Substitutions in a minibinder against a Hymenobacter methyltransferase domain-containing protein

The starting design is a 66-residue minibinder that sets two helices and an N-terminal loop against a methyltransferase domain-containing protein from Hymenobacter. All structures and effects described here come from a computational model and remain unverified by experiment.

Target sequence: MPPTLPDSGFDRVAAFYDPLAQLVYGRALLAAQQAALVAGLPAGAPRVLVIGGGTGWVLTEVLRQRPWAQVLYLEASPRMLDRARRQVPTGAAAQVEFRLGTEATLDPAERFEVIVTFFLLDLFEAGRLRRLVARLHQARQPNAPWLLADFAAPRTWWQRGLLAAMYGFFRATTGISARSLPPIHQTMASLGLRPVQEQRFFGGMVEAVVWQ

Starting design: DDDEDDMSSPKFKLKRFQRQYFALFLYQAEKLLKENPGDLKAFIELVKDFQKNFLEAFEKEKKELE

Predicted starting complex, target first:
Amino acid sequence: MPPTLPDSGFDRVAAFYDPLAQLVYGRALLAAQQAALVAGLPAGAPRVLVIGGGTGWVLTEVLRQRPWAQVLYLEASPRMLDRARRQVPTGAAAQVEFRLGTEATLDPAERFEVIVTFFLLDLFEAGRLRRLVARLHQARQPNAPWLLADFAAPRTWWQRGLLAAMYGFFRATTGISARSLPPIHQTMASLGLRPVQEQRFFGGMVEAVVWQ
Amino acid sequence: DDDEDDMSSPKFKLKRFQRQYFALFLYQAEKLLKENPGDLKAFIELVKDFQKNFLEAFEKEKKELE
């Protein structure tokens, strides 16, 4: 593995080849996630649902900010779940349940003081998004915040063009692509949720939102 | 068909990979343009490198999900 190169845009592109090297650059993707956690994690020892948490940075940051949090880490990828499991300190293992699956595995009586969905909701078409969001809403304790970090609807013409070009590139080269960003804000609002804090990143193309 | 939105499916996992990779591109592009405002040539080279490197990374990720 080559050594870390000087910080320039061109030097850092070479690391895209190696998924393990993405951990070195992965903190660059975390600004929105950290902002949502700082703004919205309840005090004390909250009961937290993390769904679609990926490799587990979210989990380690939740435990750093709230050392006594009780976390359900729900992830449908066995590989991602295994990687997240390896990141938990031995002393916190009793605080975390790792569950392989989707929102379909949630028991009807399970309730959470905070819901965390980071870079998950944008992957669904509108109908599936509505069902997912409705089910997660039912798992909220009263007034439980919902922490979102995700792609935001583009605000400028060049952002619309960039997003369209990216979707076109992915479709042309892989055949697998979402066609447009789904209506996340409309879906959340339809259940009576309101954004109580918002921050935008990367020229507004990514957002961190606390819904309550 | 239905597996595009099935969180356990390979297609969904690959779509997730695409979006994570694009988010990393957006971060690098913002940093480049802040450090080199108006440098269109540098931005175009970043886009070319992103496209080339993404295709290799995508094929590797696809094989790991098989």

The binder's first helix supplies most of the interface, running past target Leu123, Phe151, Phe170 and Phe202. Its second helix lies along target Phe169, Thr173 and Thr174 and reaches Arg79, while the loop rests near target Phe124. Each variant alters the working design, meaning the best binder so far.

Changing Phe25 to Leu and Gln51 to Asn gives a predicted loss. In the first helix, position 25 trades a glancing contact with target Leu162 for packing against Met166, and in the second, Asn51 still meets target Phe169. The binder shifts, however, and its Phe50 leaves target Phe170, which may contribute to the loss. The starting design is retained.

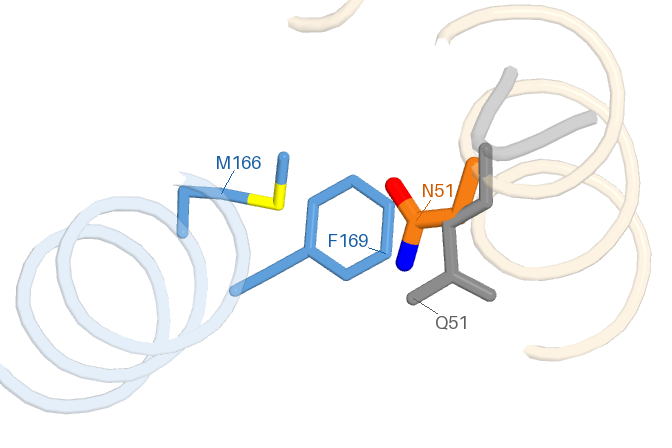
Binder Gln51 to Asn beside target Met166 and Phe169, with the old side chain gray, the new one orange and target residues blue. Each close-up shows one of several predicted models, with close polar atoms joined by dashes; the text goes by what most predictions agree on, which may be fewer bonds.

The variant with Lys13 to Glu and Glu30 to Asp, both in the first helix, is expected to be a stronger binder. Lys13 only rests against target Ser77, whereas Glu13 hydrogen bonds to it and forms a salt bridge with target Arg79, a natural partner for an acid. The shorter Asp30 stays against target Phe202 and adds a hydrogen bond to the backbone of Gly203. Either substitution could account for the gain, and both enter the working design.

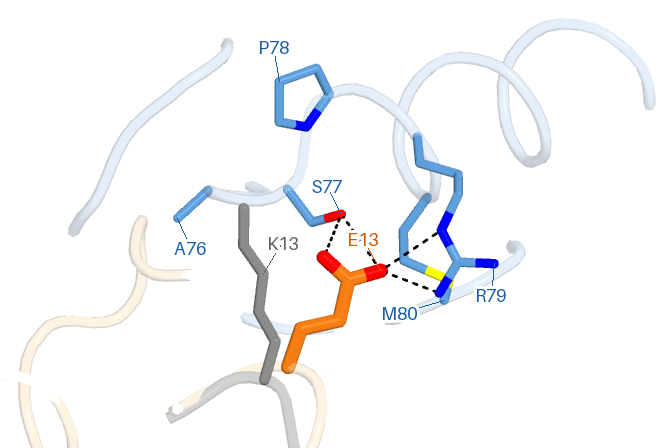
Binder Lys13 to Glu, with target Ser77, Arg79 and their neighbors.

Gln18 to Ala with Tyr21 to Ser is predicted to be neutral. Ala18 gives up a hydrogen bond to target Thr174 but still touches Phe170, and Ser21 keeps the tyrosine's contact with target Phe16. The larger side chains at these first-helix positions appear dispensable, but the pair is not adopted.

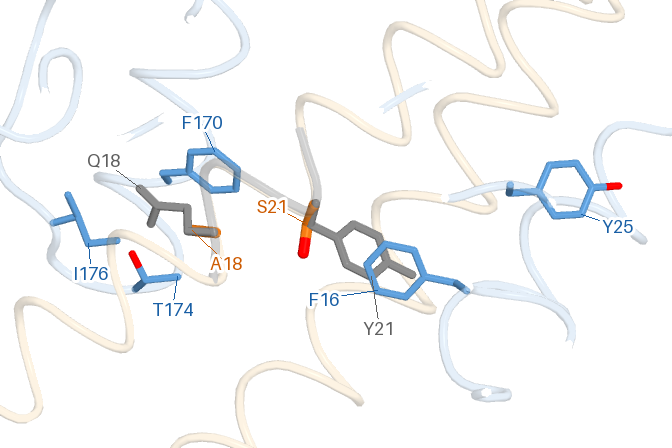
Binder Gln18 to Ala and Tyr21 to Ser, near target Phe16, Phe170 and Thr174.

A large predicted loss follows from Gln28 to Gly and Phe50 to Arg. In the second helix, Phe50 nestles against target Met166, Phe169 and Phe170, a nonpolar patch poorly suited to a charge, and Arg50 makes no lasting contact. Position 28 has no stable contact before or after, though glycine could destabilize the first helix. Either effect may contribute, and both substitutions are dropped.

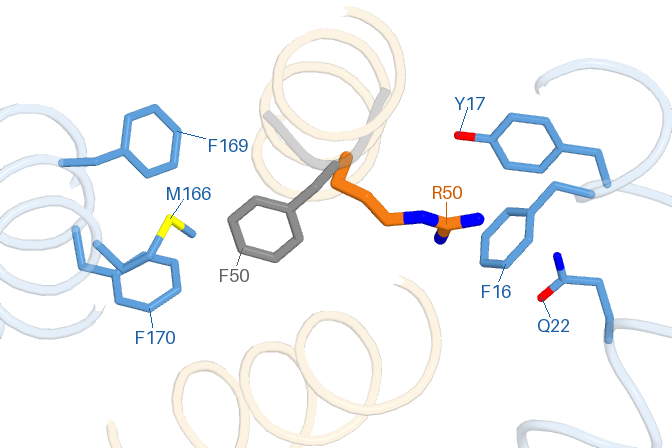
Binder Phe50 to Arg, with target Met166, Phe169 and Phe170.

Leu24 to His and Leu32 to Thr leave predicted binding about the same. Position 24 exchanges target Tyr25 for Phe16, one aromatic neighbor for another, while position 32, farther along the first helix, has no consistent partner in either form. The working design stays as it is.

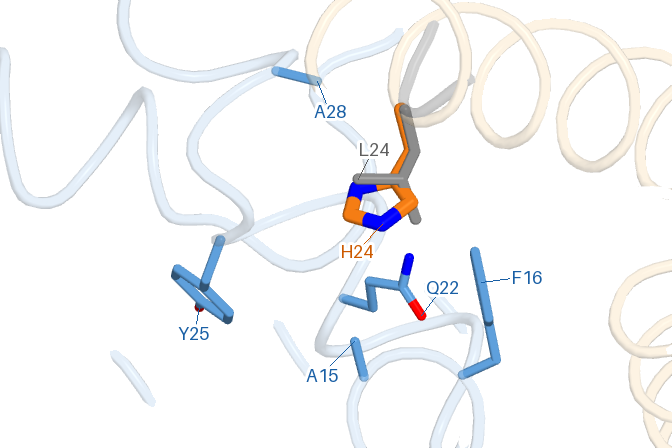
Binder Leu24 to His, near target Phe16 and Tyr25.

Leu26 to Glu together with Glu61 to Arg is predicted to be strongly deleterious. Leu26, in the first helix, fits among target Phe151, Phe202 and Met205, and the charged Glu26 retains only Met205. In the second helix, Arg61 loses the salt bridge to target Arg79. It hydrogen bonds to the backbone of target Asp7 and Ser8, but sits near the like charges of Arg12 and Arg79. The binder moves, and its Glu13 loses its bonds to target Ser77 and Arg79. Poorer packing and repulsion are both plausible causes, and the pair is discarded.

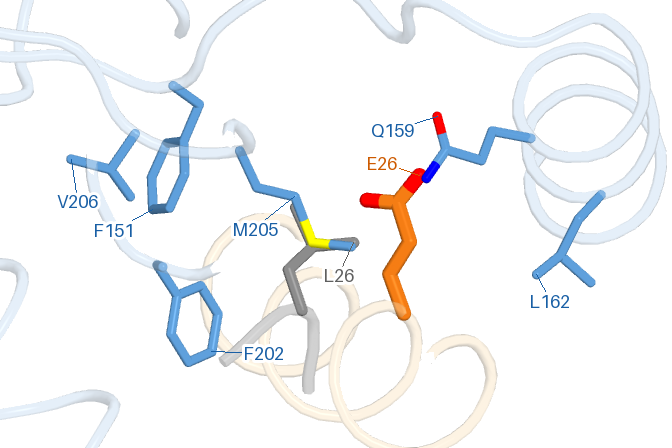
Binder Leu26 to Glu, with target Phe151, Phe202 and Met205.

No appreciable change is predicted for Glu4 to Val and Phe22 to Trp. In the loop, Val4 loses contact with target Ile176 and Ser177, including a backbone hydrogen bond. In the first helix, Trp22 keeps target Phe151, Leu163, Met166 and Phe170 and also reaches Leu162. The larger ring may offset the loop's loss, or both effects may be small. Neither substitution is kept.

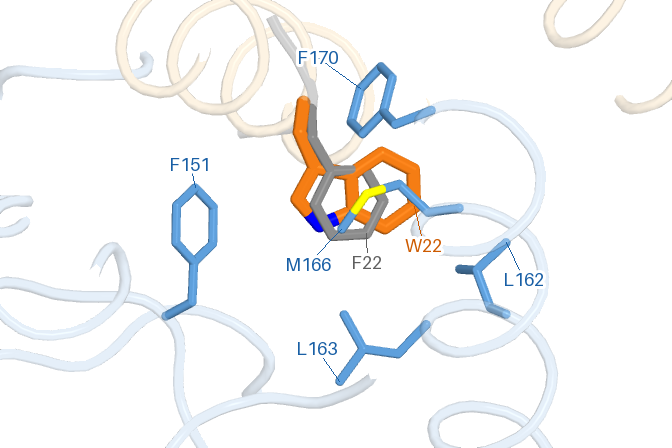
Binder Phe22 to Trp, among target Phe151, Leu162, Leu163, Met166 and Phe170.

With Phe12 to Ala and Lys31 to Tyr, the design is expected to be a much weaker binder. Phe12, early in the first helix, lies against target Leu120, Leu123 and Phe124, and the small alanine holds none of them. Position 31 merely grazes the target, at Asp7 before and Arg12 after. The binder also shifts, and its Glu4 leaves target Ile176 and Ser177. Removal of the ring is the likelier cause, though it is not tested alone, and the variant is set aside.

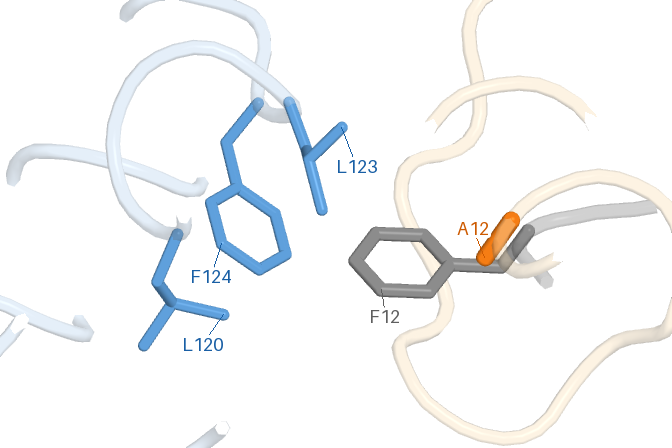
Binder Phe12 to Ala, with target Leu120, Leu123 and Phe124.

Leu46 to Phe and Phe58 to Tyr, both in the second helix, are predicted to be neutral together. Position 46 only brushes target Phe10 in either form, and Tyr58 meets target Thr174 and Ile176 as phenylalanine does. The added bulk and hydroxyl seem to offer little and are not carried forward.

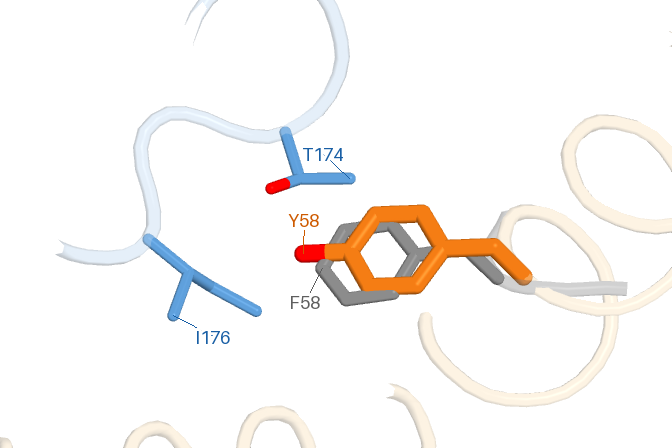
Binder Phe58 to Tyr, beside target Thr174 and Ile176.

Leu26 to Val with Glu61 to Asp brings a predicted loss. Val26 keeps target Met205 but loses Phe151 and Phe202, and Asp61 no longer bridges to target Arg79. Both substitutions preserve chemical character while shortening the side chain, which suggests that reach matters at one or both sites. The working design keeps Leu26 and Glu61.

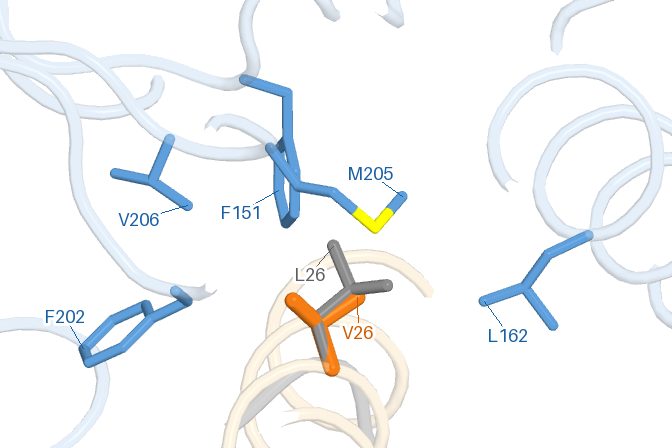
Binder Leu26 to Val, with target Phe151, Phe202 and Met205.

The variant carrying Leu24 to Phe and Tyr27 to Trp is expected to bind about as well as the working design, and does not replace it. Position 24 moves from target Tyr25 to Ala28, while Trp27 lies against target Ala28 and Phe202 just as tyrosine does. Larger rings appear to fit this part of the first helix without adding much.

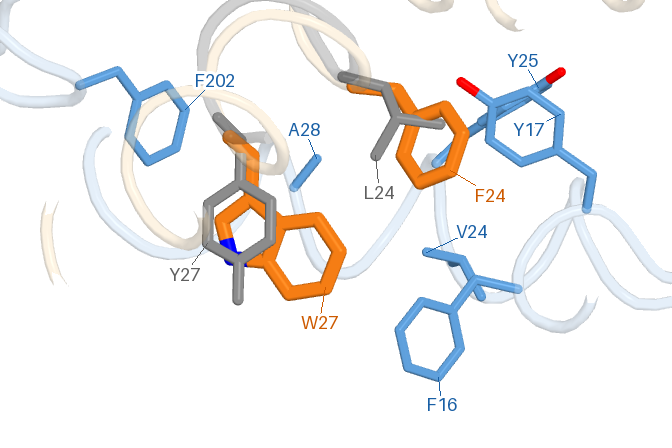
Binder Tyr27 to Trp and Leu24 to Phe, near target Tyr25, Ala28 and Phe202.

Gln18 to Ala with Arg19 to Phe is predicted to be beneficial. In the first helix, Arg19 forms a salt bridge with target Asp122 but otherwise lies among Leu123, Phe151 and Tyr167. Phe19 gives up the bridge, keeps those neighbors and adds target Phe170 as the binder resettles. Ala18 again touches target Phe170 without the hydrogen bond to Thr174. An aromatic ring plausibly suits this largely nonpolar site better than a charge does. The earlier neutral variant containing Ala18 also points toward Phe19, although it does not isolate the effect. Both substitutions join the working design.

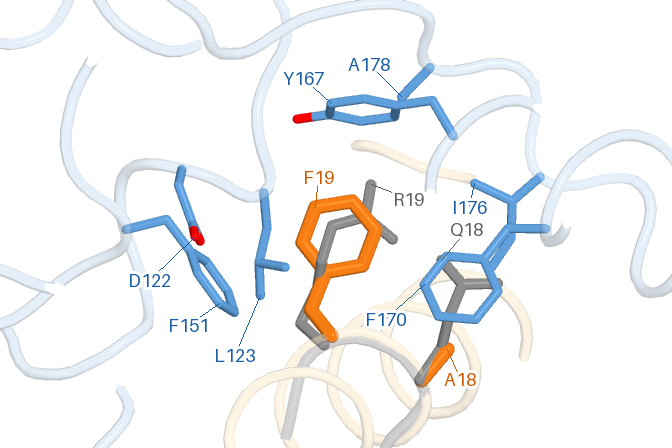
Binder Arg19 to Phe and Gln18 to Ala, with target Asp122, Leu123, Phe151, Tyr167 and Phe170.

On this new background, Leu24 to Ile and Gln51 to Met make little predicted difference. Ile24 keeps the leucine's contact with target Ala28 and adds Phe16, while Met51 takes the glutamine's place against target Phe169. The extra contact brings no evident benefit, and the pair is not retained.

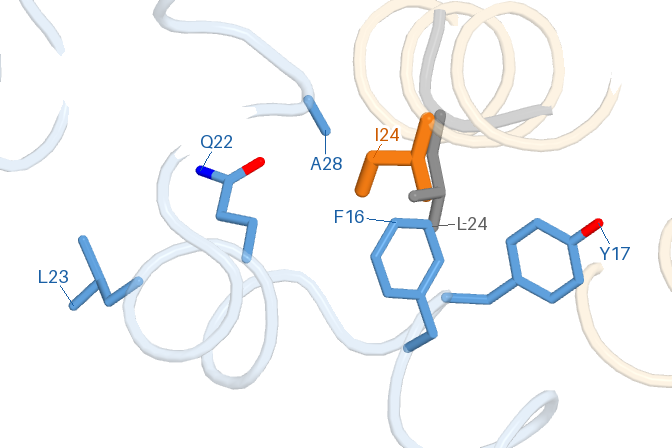
Binder Leu24 to Ile, near target Phe16 and Ala28.

Pairing Leu24 to Ile with Phe58 to Tyr is also predicted to be neutral. Here Ile24 touches target Phe10 and Tyr25 as well as Ala28, and position 58 remains against target Thr174. The changing partners of the same isoleucine suggest that it has no well-defined pocket. The working design is unchanged.

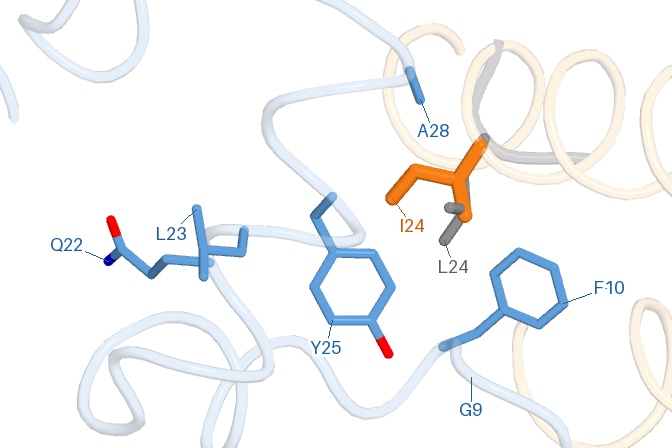
Binder Leu24 to Ile, near target Phe10, Tyr25 and Ala28.

Gln51 to Met with Phe58 to Tyr yields neither a predicted gain nor a loss. These second-helix positions keep their respective contacts with target Phe169 and Thr174, consistent with the unchanged outcome, and neither substitution is adopted.

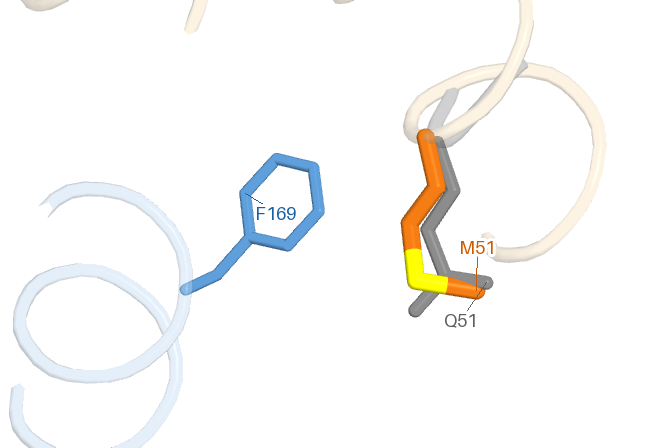
Binder Gln51 to Met, beside target Phe169.

The best design overall carries Lys13 to Glu, Gln18 to Ala, Arg19 to Phe and Glu30 to Asp. It is expected to be a much stronger binder than the starting design, and its interface is modelled with confidence.

Final design: DDDEDDMSSPKFELKRFAFQYFALFLYQADKLLKENPGDLKAFIELVKDFQKNFLEAFEKEKKELE

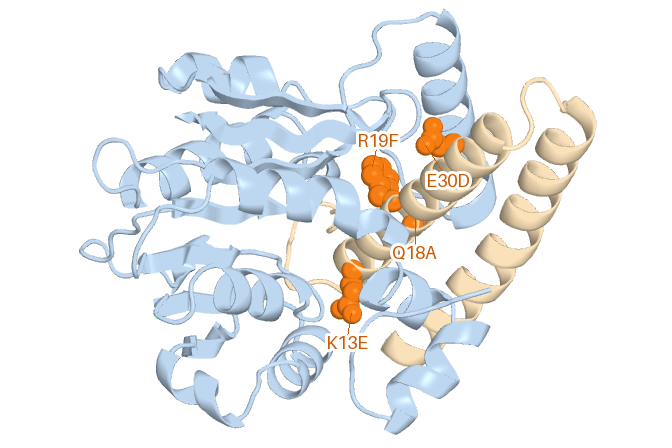
The whole final complex, with the target pale blue, the binder pale orange and the side chains that differ from the start as orange spheres.

Because the substitutions come in pairs, preferences at single positions are inferences. The predictions favor a broad nonpolar face on the binder: Phe12 against target Leu120, Leu123 and Phe124, aromatic rings at binder positions 19 and 22 against target Phe151 and Phe170, and Leu26 spanning target Phe151, Phe202 and Met205. Binder Phe50 and Phe54 extend this face to target Phe169. Around it, the favored polar residues are glutamates at binder positions 13 and 61, facing target Arg79, and aspartate at 30, facing the backbone of target Gly203. Alanine suffices at binder position 18, and positions 24, 27 and 58 tolerate the replacements tried. The predictions argue against shrinking binder Phe12, Leu26 or Glu61, placing charge at binder positions 26 or 50, and setting a positive side chain beside target Arg79.